Side-chain edits in a nanobody designed against a Dehalococcoidia protein

The starting design was a 120-residue nanobody (VHH) that had no well-defined position on its target, a phosphohydrolase-associated domain-containing protein from Dehalococcoidia. All structures and binding effects described here were computed, and experiments might show something different.

The target sequence, possibly a single domain of the protein, was: MSPETREAANALRQFLFERVYNIAREEAERAREVVRLLYQYLIGHDEALPTEYKLRDESVARRVVDYIAGMTDNYAQGMAERIITSQHERKARI

The starting nanobody was: QVQLQESGGGLVQPGGSLRLSCAASGSIDGFFGMGWYRQTPGNQRELVATIYYGSITYYADSLKGRFTISRENAENTVYLQMNSLKPEDTAIYYCKYERILGGGGLYDYWGQGTQVTVSS

A model of the two together, with the target as the first chain:
């Protein structure tokens, strides 16, 4: 393998690694935003917790964290969207 | 504190277009939504359009098809594209930033408003 071919292969490898890393970082940032929104909402609306989490002998904050921690990413995203829709309908009164 | 910088207002003829922008800065963590409201003298502010987390949008029914709200990716700037403007669209247009904080509280921050005047 020529020096030029080896150098091009290394440059390509570095580019692909950085792209995968940036995608993973963006996904992590998005997931963190969903979790933050859910936490900040649920800590003030513990009536929205499932019965099994309402009955635990723990602080509201701990029960909320445990509920969120048990969610799939798809479920968490869907709940965030429902919270947004509900809050909009309350303010807009359509 | 959230600071909002509005721009793009002005005088335009009927049938014309304007694009409003609103840039948020300061304590902008906890983004929930951003939107545009408008107000004429003697009336309450009315919703024009709002965009929430996840690009979920809402528009006032009377403005369907003429106005479009958008948000730049990873930016705290929203735009309102206003087309086919009519004299009844004349108003002060206010940007609003909605922030959600610990305890589930929603906090509203308002811009100073930008005048849109549609007249011959």
């Amino acid at each position: 393998m020529s020096p030029e071919t080896r150098e091009a292969a290394n440059a390509l490898r570095q580019f692909l690694f950085e792209r995968v890393y940036n995608i993973a970082r963006e996904e992590a940032e998005r997931a963190r935003e969903v979790v933050r929104l859910l936490y900040q909402y649920l800590i003030g609306h513990d009536e929205a917790l499932p019965t099994e989490y309402k009955l635990r002998d723990e602080s509201v904050a701990r029960r909320v964290v445990d509920y969120i921690a048990g969610m799939t990413d798809n479920y968490a995203q869907g709940m965030a969207e429902r919270i947004i829709t509900s809050q909009h309908e309350r303010k807009a009164r359509i | 504190q959230v600071q909002l910088q509005e721009s793009g207002g002005g005088l335009v003829q009927p049938g014309g277009s304007l694009r409003l922008s609103c840039a948020a800065s300061g304590s902008i963590d906890g983004f929930f939504g951003m939107g545009w409201y408008r107000q004429t003298p003697g009336n309450q502010r009315e919703l024009v359009a709002t965009i929430y987390y996840g690009s979920i949008t809402y528009y006032a029914d009377s403005l369907k098809g003429r106005f479009t709200i958008s948000r730049e990716n990873a930016e705290n700037t929203v735009y309102l594209q206003m087309n086919s403007l009519k004299p009844e669209d004349t108003a002060i247009y206010y940007c609003k930033y909605e922030r959600i904080l610990g305890g589930g509280g929603l906090y509203d921050y308002w811009g100073q408003g930008t005048q849109v005047t549609v007249s011959s």

Residues were numbered sequentially along each chain, without an antibody numbering scheme. Each variant was made from, and compared with, the best design up to that point, called the parent.

D29S+Y53P strengthened the modelled interaction and became the parent. The nanobody now took up a defined position, with Pro53 in its CDR2 loop resting against target Glu33 and Leu37, while Ser29 in CDR1 made no consistent contact. Proline is compact and restricts the backbone, so it may have shaped CDR2 to fit the helical target surface, although the two edits were not tested separately.

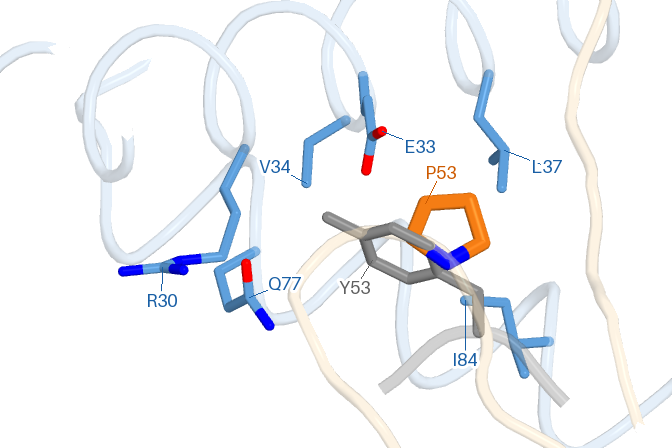
Y53P near target Glu33, Leu37 and Ile84, with the old side chain in gray, the new one in orange and target residues in blue. The close-ups each come from a single predicted structure, whose polar contacts are dashed; only those that persist from model to model count as bonds in the text.

L106Q produced a predicted loss and was set aside. Leu106 in CDR3 had lain against target Gln87, and with glutamine in its place the binder could not be positioned reliably. Although its partner was polar, leucine probably offered a useful nonpolar surface to the carbon portion of that side chain.

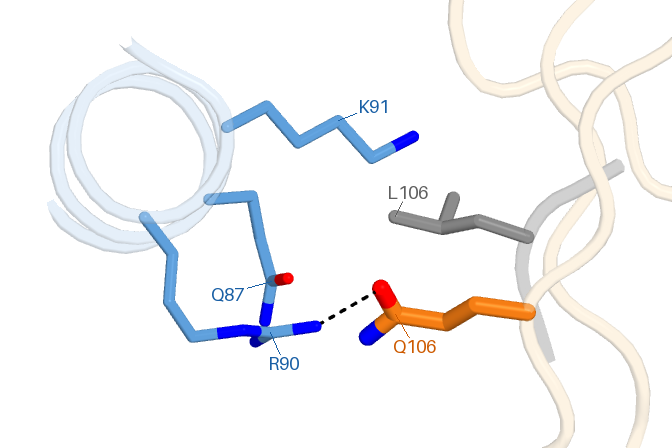
L106Q beside target Gln87, Arg90 and Lys91.

With L101T+D108E, the modelled interface deteriorated, and the parent was kept. In its CDR3, Leu101 only grazed target Gln40, whereas Asp108 formed a salt bridge with target Lys91. The variant had no clear binding mode. Glutamate retains the charge but reaches farther, which might have disturbed the pairing; the threonine could equally have altered the loop.

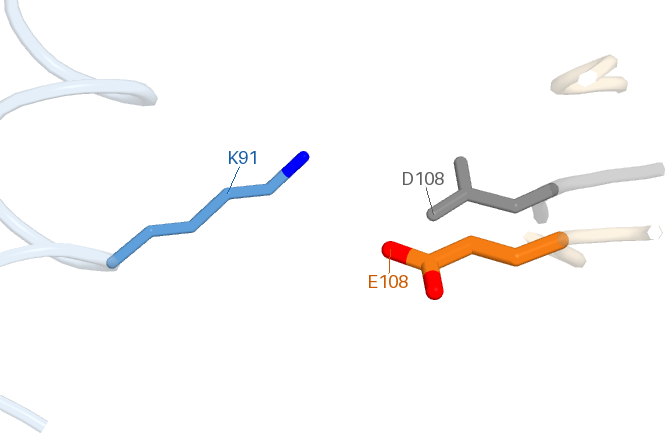
D108E and target Lys91.

D108V, made alone, was strongly disfavored by the calculation and was discarded. Valine could not reproduce the salt bridge to target Lys91, and the binder's placement became uncertain. The result suggested that this parent relied on the acidic side chain, or that a branched nonpolar residue distorted the base of CDR3.

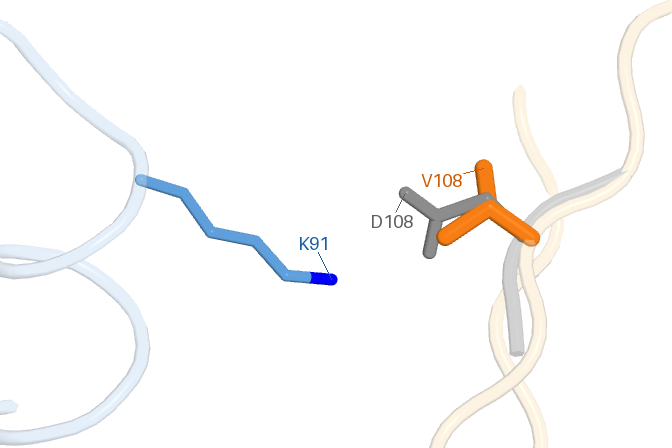
D108V near target Lys91, with the variant superimposed on the parent's pose.

Y58N+I100V caused a large predicted loss and was not retained. In the parent, Tyr58 of CDR2 hydrogen-bonded to target Thr85 and leaned on His88, while Ile100 of CDR3 contacted target Gln40 and Tyr41. Both replacements were smaller and may have left gaps in separate parts of the interface. No dependable pose remained, but the share of each edit was unknown.

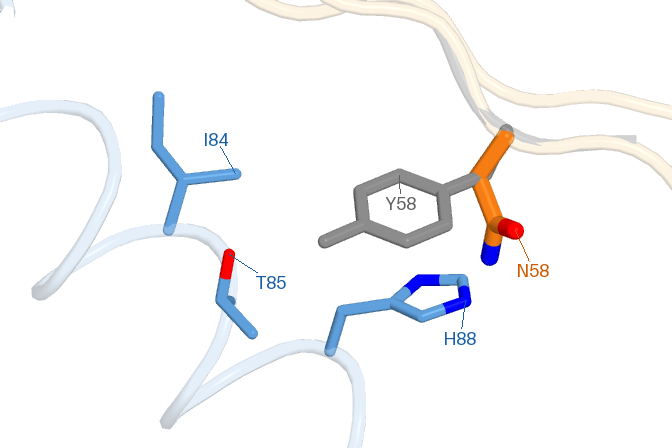
Y58N with target Ile84, Thr85 and His88, the variant overlaid on the parent's pose.

The modelled interaction became weaker with F31E+S55E, and the parent stood. Phe31 in CDR1 had no regular partner, and Ser55 in CDR2 only brushed target Arg30, so direct contacts did not explain why the variant lacked a settled position. One possibility was repulsion between the added negative charges and acidic target residues such as Glu33 and Glu81.

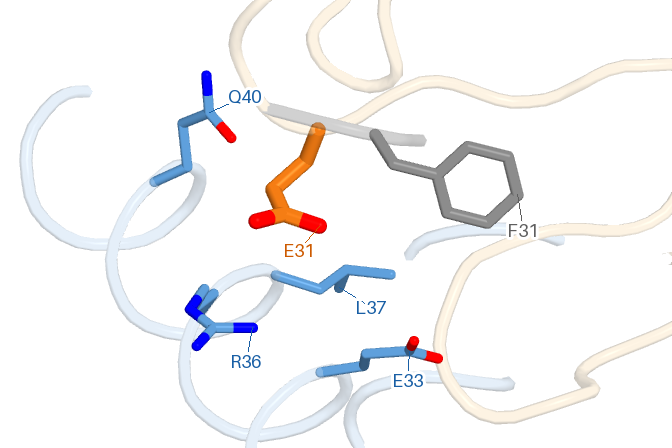
F31E near target Glu33, Arg36, Leu37 and Gln40.

Under F32I+I56L the modelled interface deteriorated sharply, and the pair was dropped. Phe32 in CDR1 had spanned target Leu37, Ile84 and Gln87, and Ile56 in CDR2 had rested on target Glu81. The variant could not be placed with confidence. Isoleucine may have been too small to cover the largely nonpolar patch beneath the phenyl ring, though this variant could not distinguish that effect from the change at position 56.

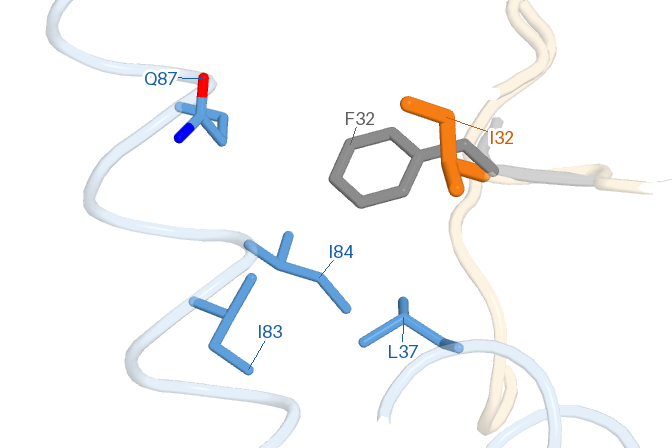
F32I among target Leu37, Ile83, Ile84 and Gln87, with the variant mapped onto the parent's pose.

G102L+Y107V gave a predicted gain, and both edits were carried forward. Gly102 in CDR3 had offered a backbone hydrogen bond to target Gln40; leucine now reached the hydrophobic side chains of target Tyr39 and Ile43. The binder's Gly103 gained a hydrogen bond to the Gln40 backbone, and its Gly54 gained a backbone bond to target Gln77. Neither tyrosine nor valine at position 107 contacted the target consistently, so the leucine packing was the likelier explanation, although an indirect effect of Val107 remained possible.

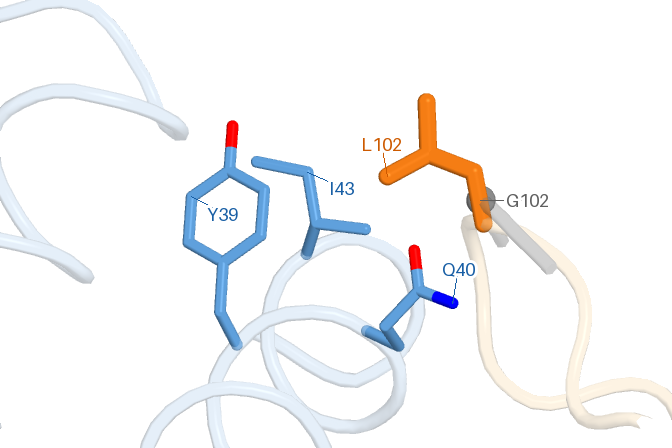
G102L beside target Tyr39, Gln40 and Ile43.

G30Y+Y52W made the modelled interaction much weaker and was rejected. The parent's Tyr52 lay against target Ile84 and His88 and also hydrogen-bonded to the histidine, while its Gly30 made only glancing contact with target Gln40. Tryptophan is larger than tyrosine and lacks its hydroxyl, and position 30 gained considerable bulk. Either change could have accounted for the loss of a defined pose.

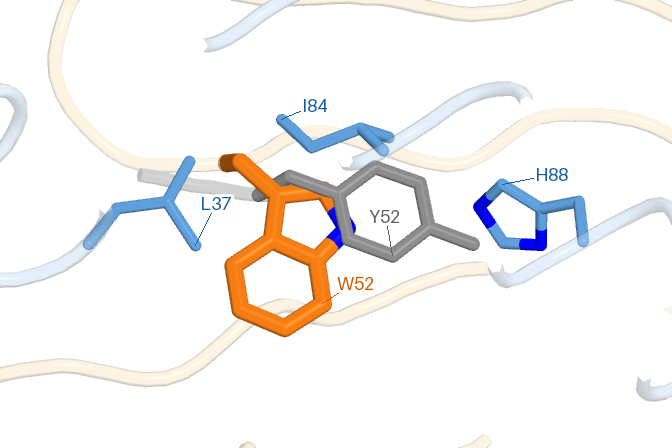
Y52W with target Leu37, Ile84 and His88.

The calculation heavily disfavored G54H+I56R, leaving the parent unchanged. These CDR2 edits replaced the glycine whose backbone bonded to target Gln77 and the isoleucine that lay on target Glu81. Arginine might in principle have paired with that glutamate, but no reliable arrangement emerged. The loop may have been unable to fit two large polar side chains against the helix.

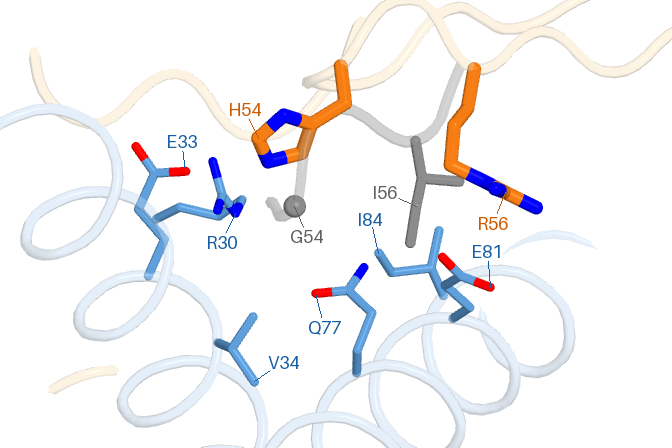
G54H+I56R near target Gln77, Glu81 and Ile84.

F31T+L102F led to a large predicted loss and went no further. Binder Phe31 had only skimmed target Glu33, whereas Leu102 had been seated on target Tyr39 and Ile43. The variant's position was unresolved. A rigid phenyl ring may have fitted that patch less well than leucine despite being hydrophobic, or threonine may have changed the shape of CDR1.

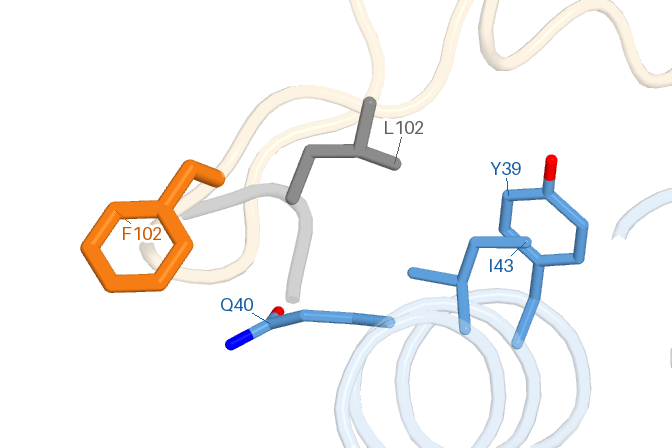
L102F next to target Tyr39, Gln40 and Ile43.

With G54V the modelled interface improved, and this variant became the parent. The glycine's backbone hydrogen bond to target Gln77 gave way to side-chain packing against Gln77 and Glu81. The binder's Pro53 and Ile56 also came into contact with target Ile84. Because the edit was made alone, the gain belonged to valine, which probably filled a small space and seated CDR2 more closely on the helix.

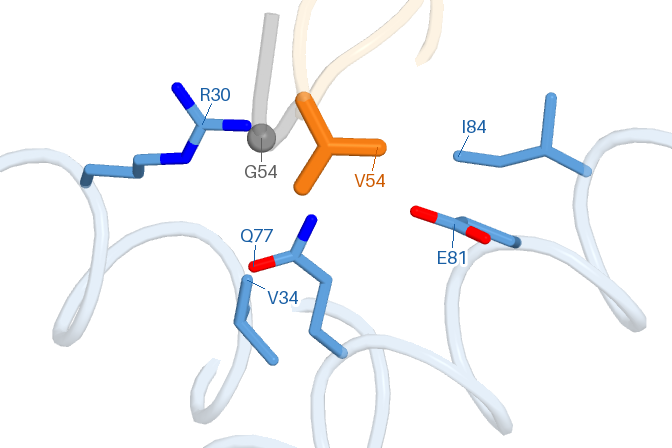
G54V among target Val34, Gln77, Glu81 and Ile84.

L106P weakened the modelled interaction and was not kept. Proline lost the leucine's contact with target Gln87, and the nanobody shifted. Its Phe32 left target Leu37, Ile84 and Gln87, while its Phe31 settled on target Arg36, Leu37 and Gln40, apparently without compensating. Together with L106Q, this suggested that leucine helped to hold CDR3, and with it the whole binder, in a favorable orientation.

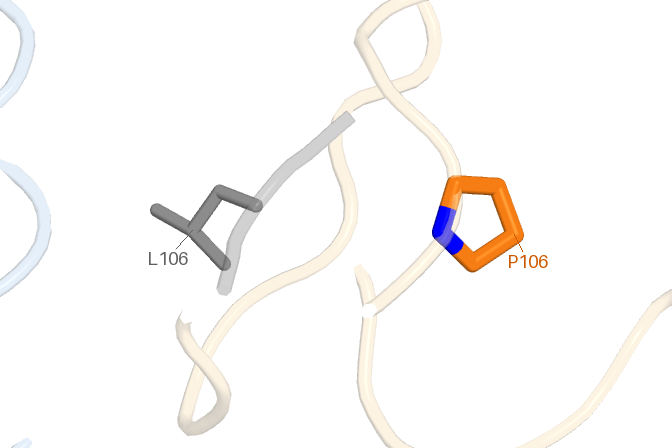
L106P, with the parent binder superimposed on the variant's pose and no target residue near enough to be drawn.

For F32L+G104R the predicted loss was large, and the parent remained. Leucine removed the ring that covered target Leu37, Ile84 and Gln87, while arginine replaced a CDR3 glycine joined to target Gln40 by a hydrogen bond between backbones. No convincing pose was found. As with F32I, an aliphatic residue at position 32 accompanied a steep decline, but the loss of glycine's flexibility was also a plausible cause.

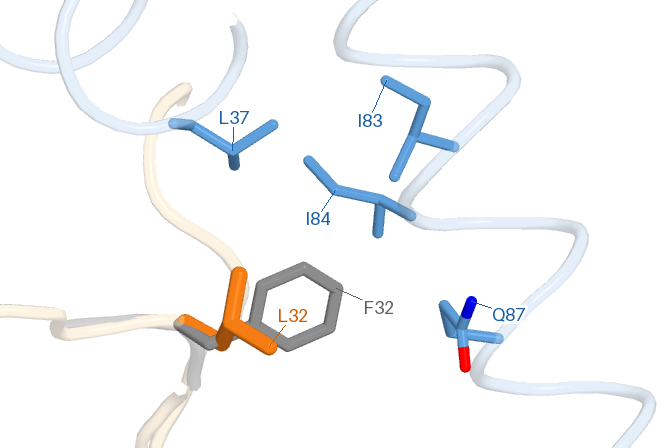
F32L with target Leu37, Ile83, Ile84 and Gln87, the variant overlaid on the parent's pose.

G30N+I56L was favored by the calculation and was adopted as the parent. Where Gly30 had only brushed target Arg36 and Gln40, Asn30 lay against Gln40. Leu56 kept the contact with target Ile84 but not that with Glu81, and binder Ile100 gained contact with target Leu37. The salt bridge from Asp108 to target Lys91 disappeared, so it was evidently dispensable in this background. Neither edit could be credited alone, but the tolerance of Leu56 pointed to F32I as the likelier cause of the earlier F32I+I56L loss.

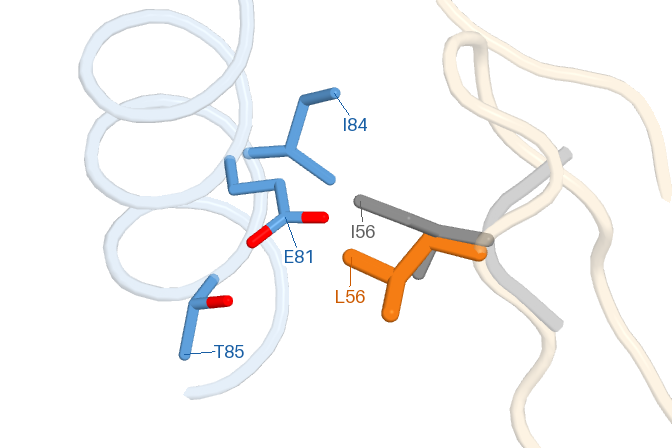
I56L beside target Glu81, Ile84 and Thr85.

The modelled interface deteriorated markedly with N30D+Y52R, which was discarded. Asp30 made only marginal contact with target Arg36 and Gln40, and Arg52 scarcely reached target Ile84 and His88, losing the tyrosine's packing and hydrogen bond. The binder moved, separating its Tyr58 from target Thr85 and His88 and its Ile100 from target Tyr41. A flexible, charged side chain was probably a poor substitute for a ring on this surface, though the aspartate may have contributed.

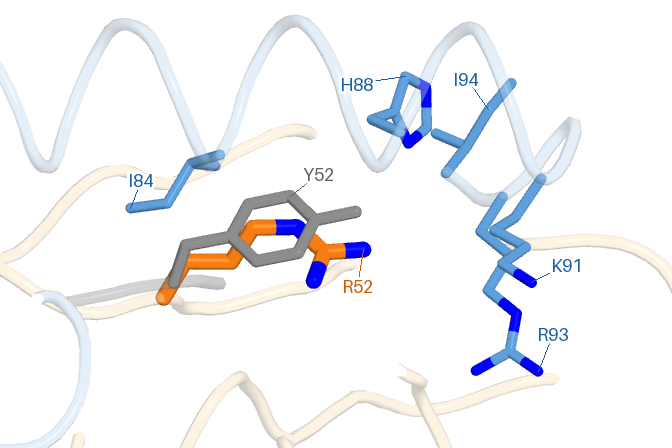
Y52R near target Ile84, His88 and Lys91.

G103E+G104A greatly weakened the modelled interaction and was set aside. Both glycines had hydrogen-bonded through their backbones to the backbone of target Gln40, and neither replacement held a contact. Nearby, binder Ile100 lost its packing on target Leu37 and its backbone bond to Gln40, and Leu102 lost target Tyr39, although Pro53 regained target Leu37. The glycines probably allowed a close turn that added side chains obstructed.

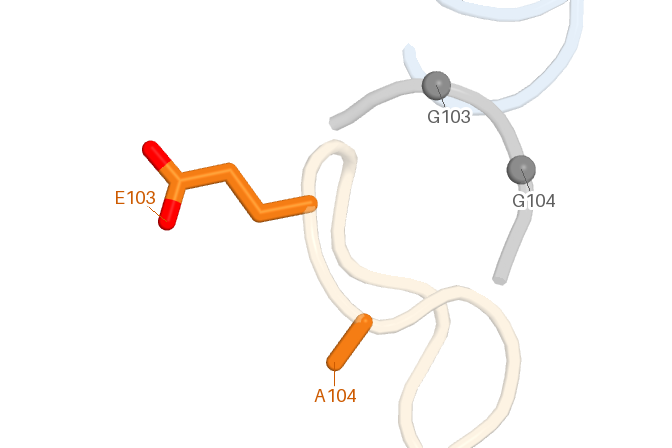
G103E+G104A, with the parent binder overlaid on the variant's pose and no target residue close enough to appear.

Y58F left the modelled interaction essentially unchanged, so the parent kept its tyrosine. Phenylalanine preserved the packing against target His88 but could not hydrogen-bond to Thr85. The ring therefore appeared to matter more than the hydroxyl, consistent with the loss seen when Y58N+I100V removed it.

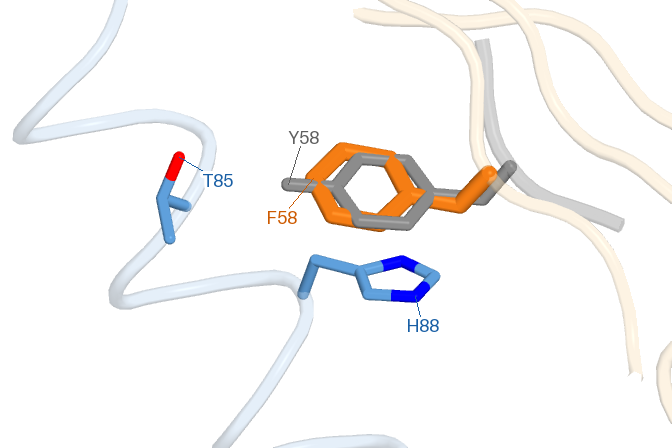
F58 and the tyrosine it replaced in Y58F, beside target Thr85 and His88.

F32Y was about neutral in the calculation and was not adopted. Tyrosine still covered target Leu37 and Ile84, but no longer Gln87. Packing also lapsed between binder Tyr52 and target His88, binder Pro53 and target Ile84, and binder Leu106 and target Gln87. The contacts did not explain why these losses cost so little, but the result fitted a preference for an aromatic ring at position 32.

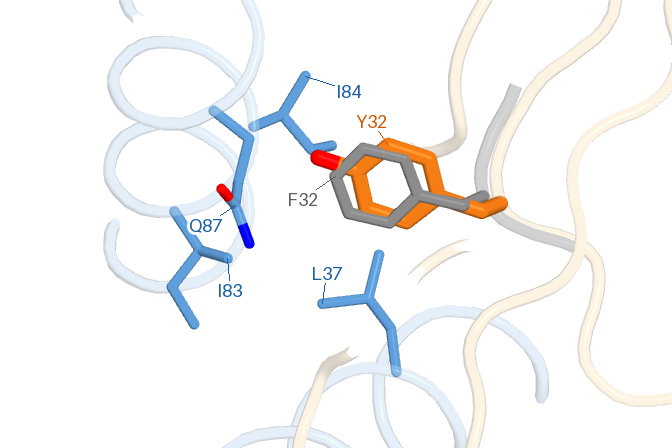
F32Y among target Leu37, Ile83, Ile84 and Gln87.

The best design overall carried D29S+G30N+Y53P+G54V+I56L+G102L+Y107V. It showed a large predicted gain over the starting nanobody and had a confidently modelled interface on an almost entirely helical site.

Its sequence was: QVQLQESGGGLVQPGGSLRLSCAASGSISNFFGMGWYRQTPGNQRELVATIYPVSLTYYADSLKGRFTISRENAENTVYLQMNSLKPEDTAIYYCKYERILLGGGLVDYWGQGTQVTVSS

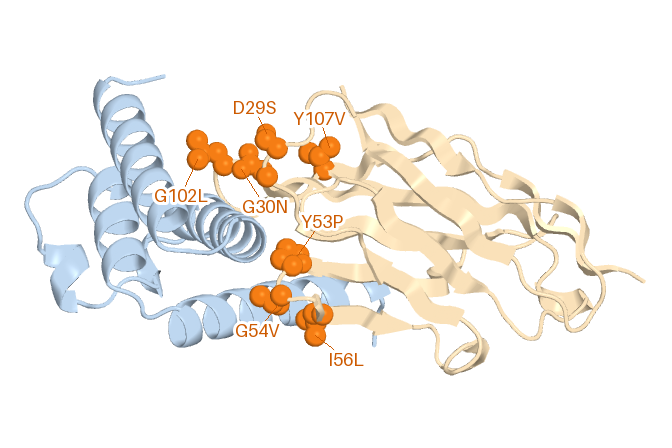
The whole final complex, with the target in pale blue, the binder in pale orange and side chains that differ from the start as orange spheres.

Taken together, the predictions favored a binder that covered target Leu37, Ile84 and His88 with aromatic rings. Binder position 32 accepted phenylalanine or tyrosine, as did position 58, and tyrosine fared best of the residues tried at position 52. Compact nonpolar residues suited the rest of the CDR2 contact, with Pro53 and Leu56 on target Ile84 and Val54 on target Gln77 and Glu81. In CDR3, the favored arrangement placed Ile100 against target Leu37, Gln40 and Tyr41, Leu102 against target Tyr39, Gln40 and Ile43, and Leu106 against target Gln87. Glycines at 103 and 104 bonded to the backbone of target Gln40, a residue also contacted by binder Asn30.

Further modelled contacts were never tested by an edit. The binder's framework residues Arg71, Asn73 and Ala74 met target Glu33, Glu26 and Glu29, respectively, and its Glu98 formed a salt bridge with target Lys91, which also lay close to the like charge of binder Lys96.

The predictions argued most directly against glutamine or proline at binder position 106 and, in an early parent, valine in place of Asp108. With less certainty, because those edits came in pairs, they also argued against removing the rings at 32, 52 or 58, enlarging Tyr52 or Leu102, adding acidic residues at 30, 31 or 55, placing large polar residues at 54 and 56, and giving side chains to the glycines at 103 and 104.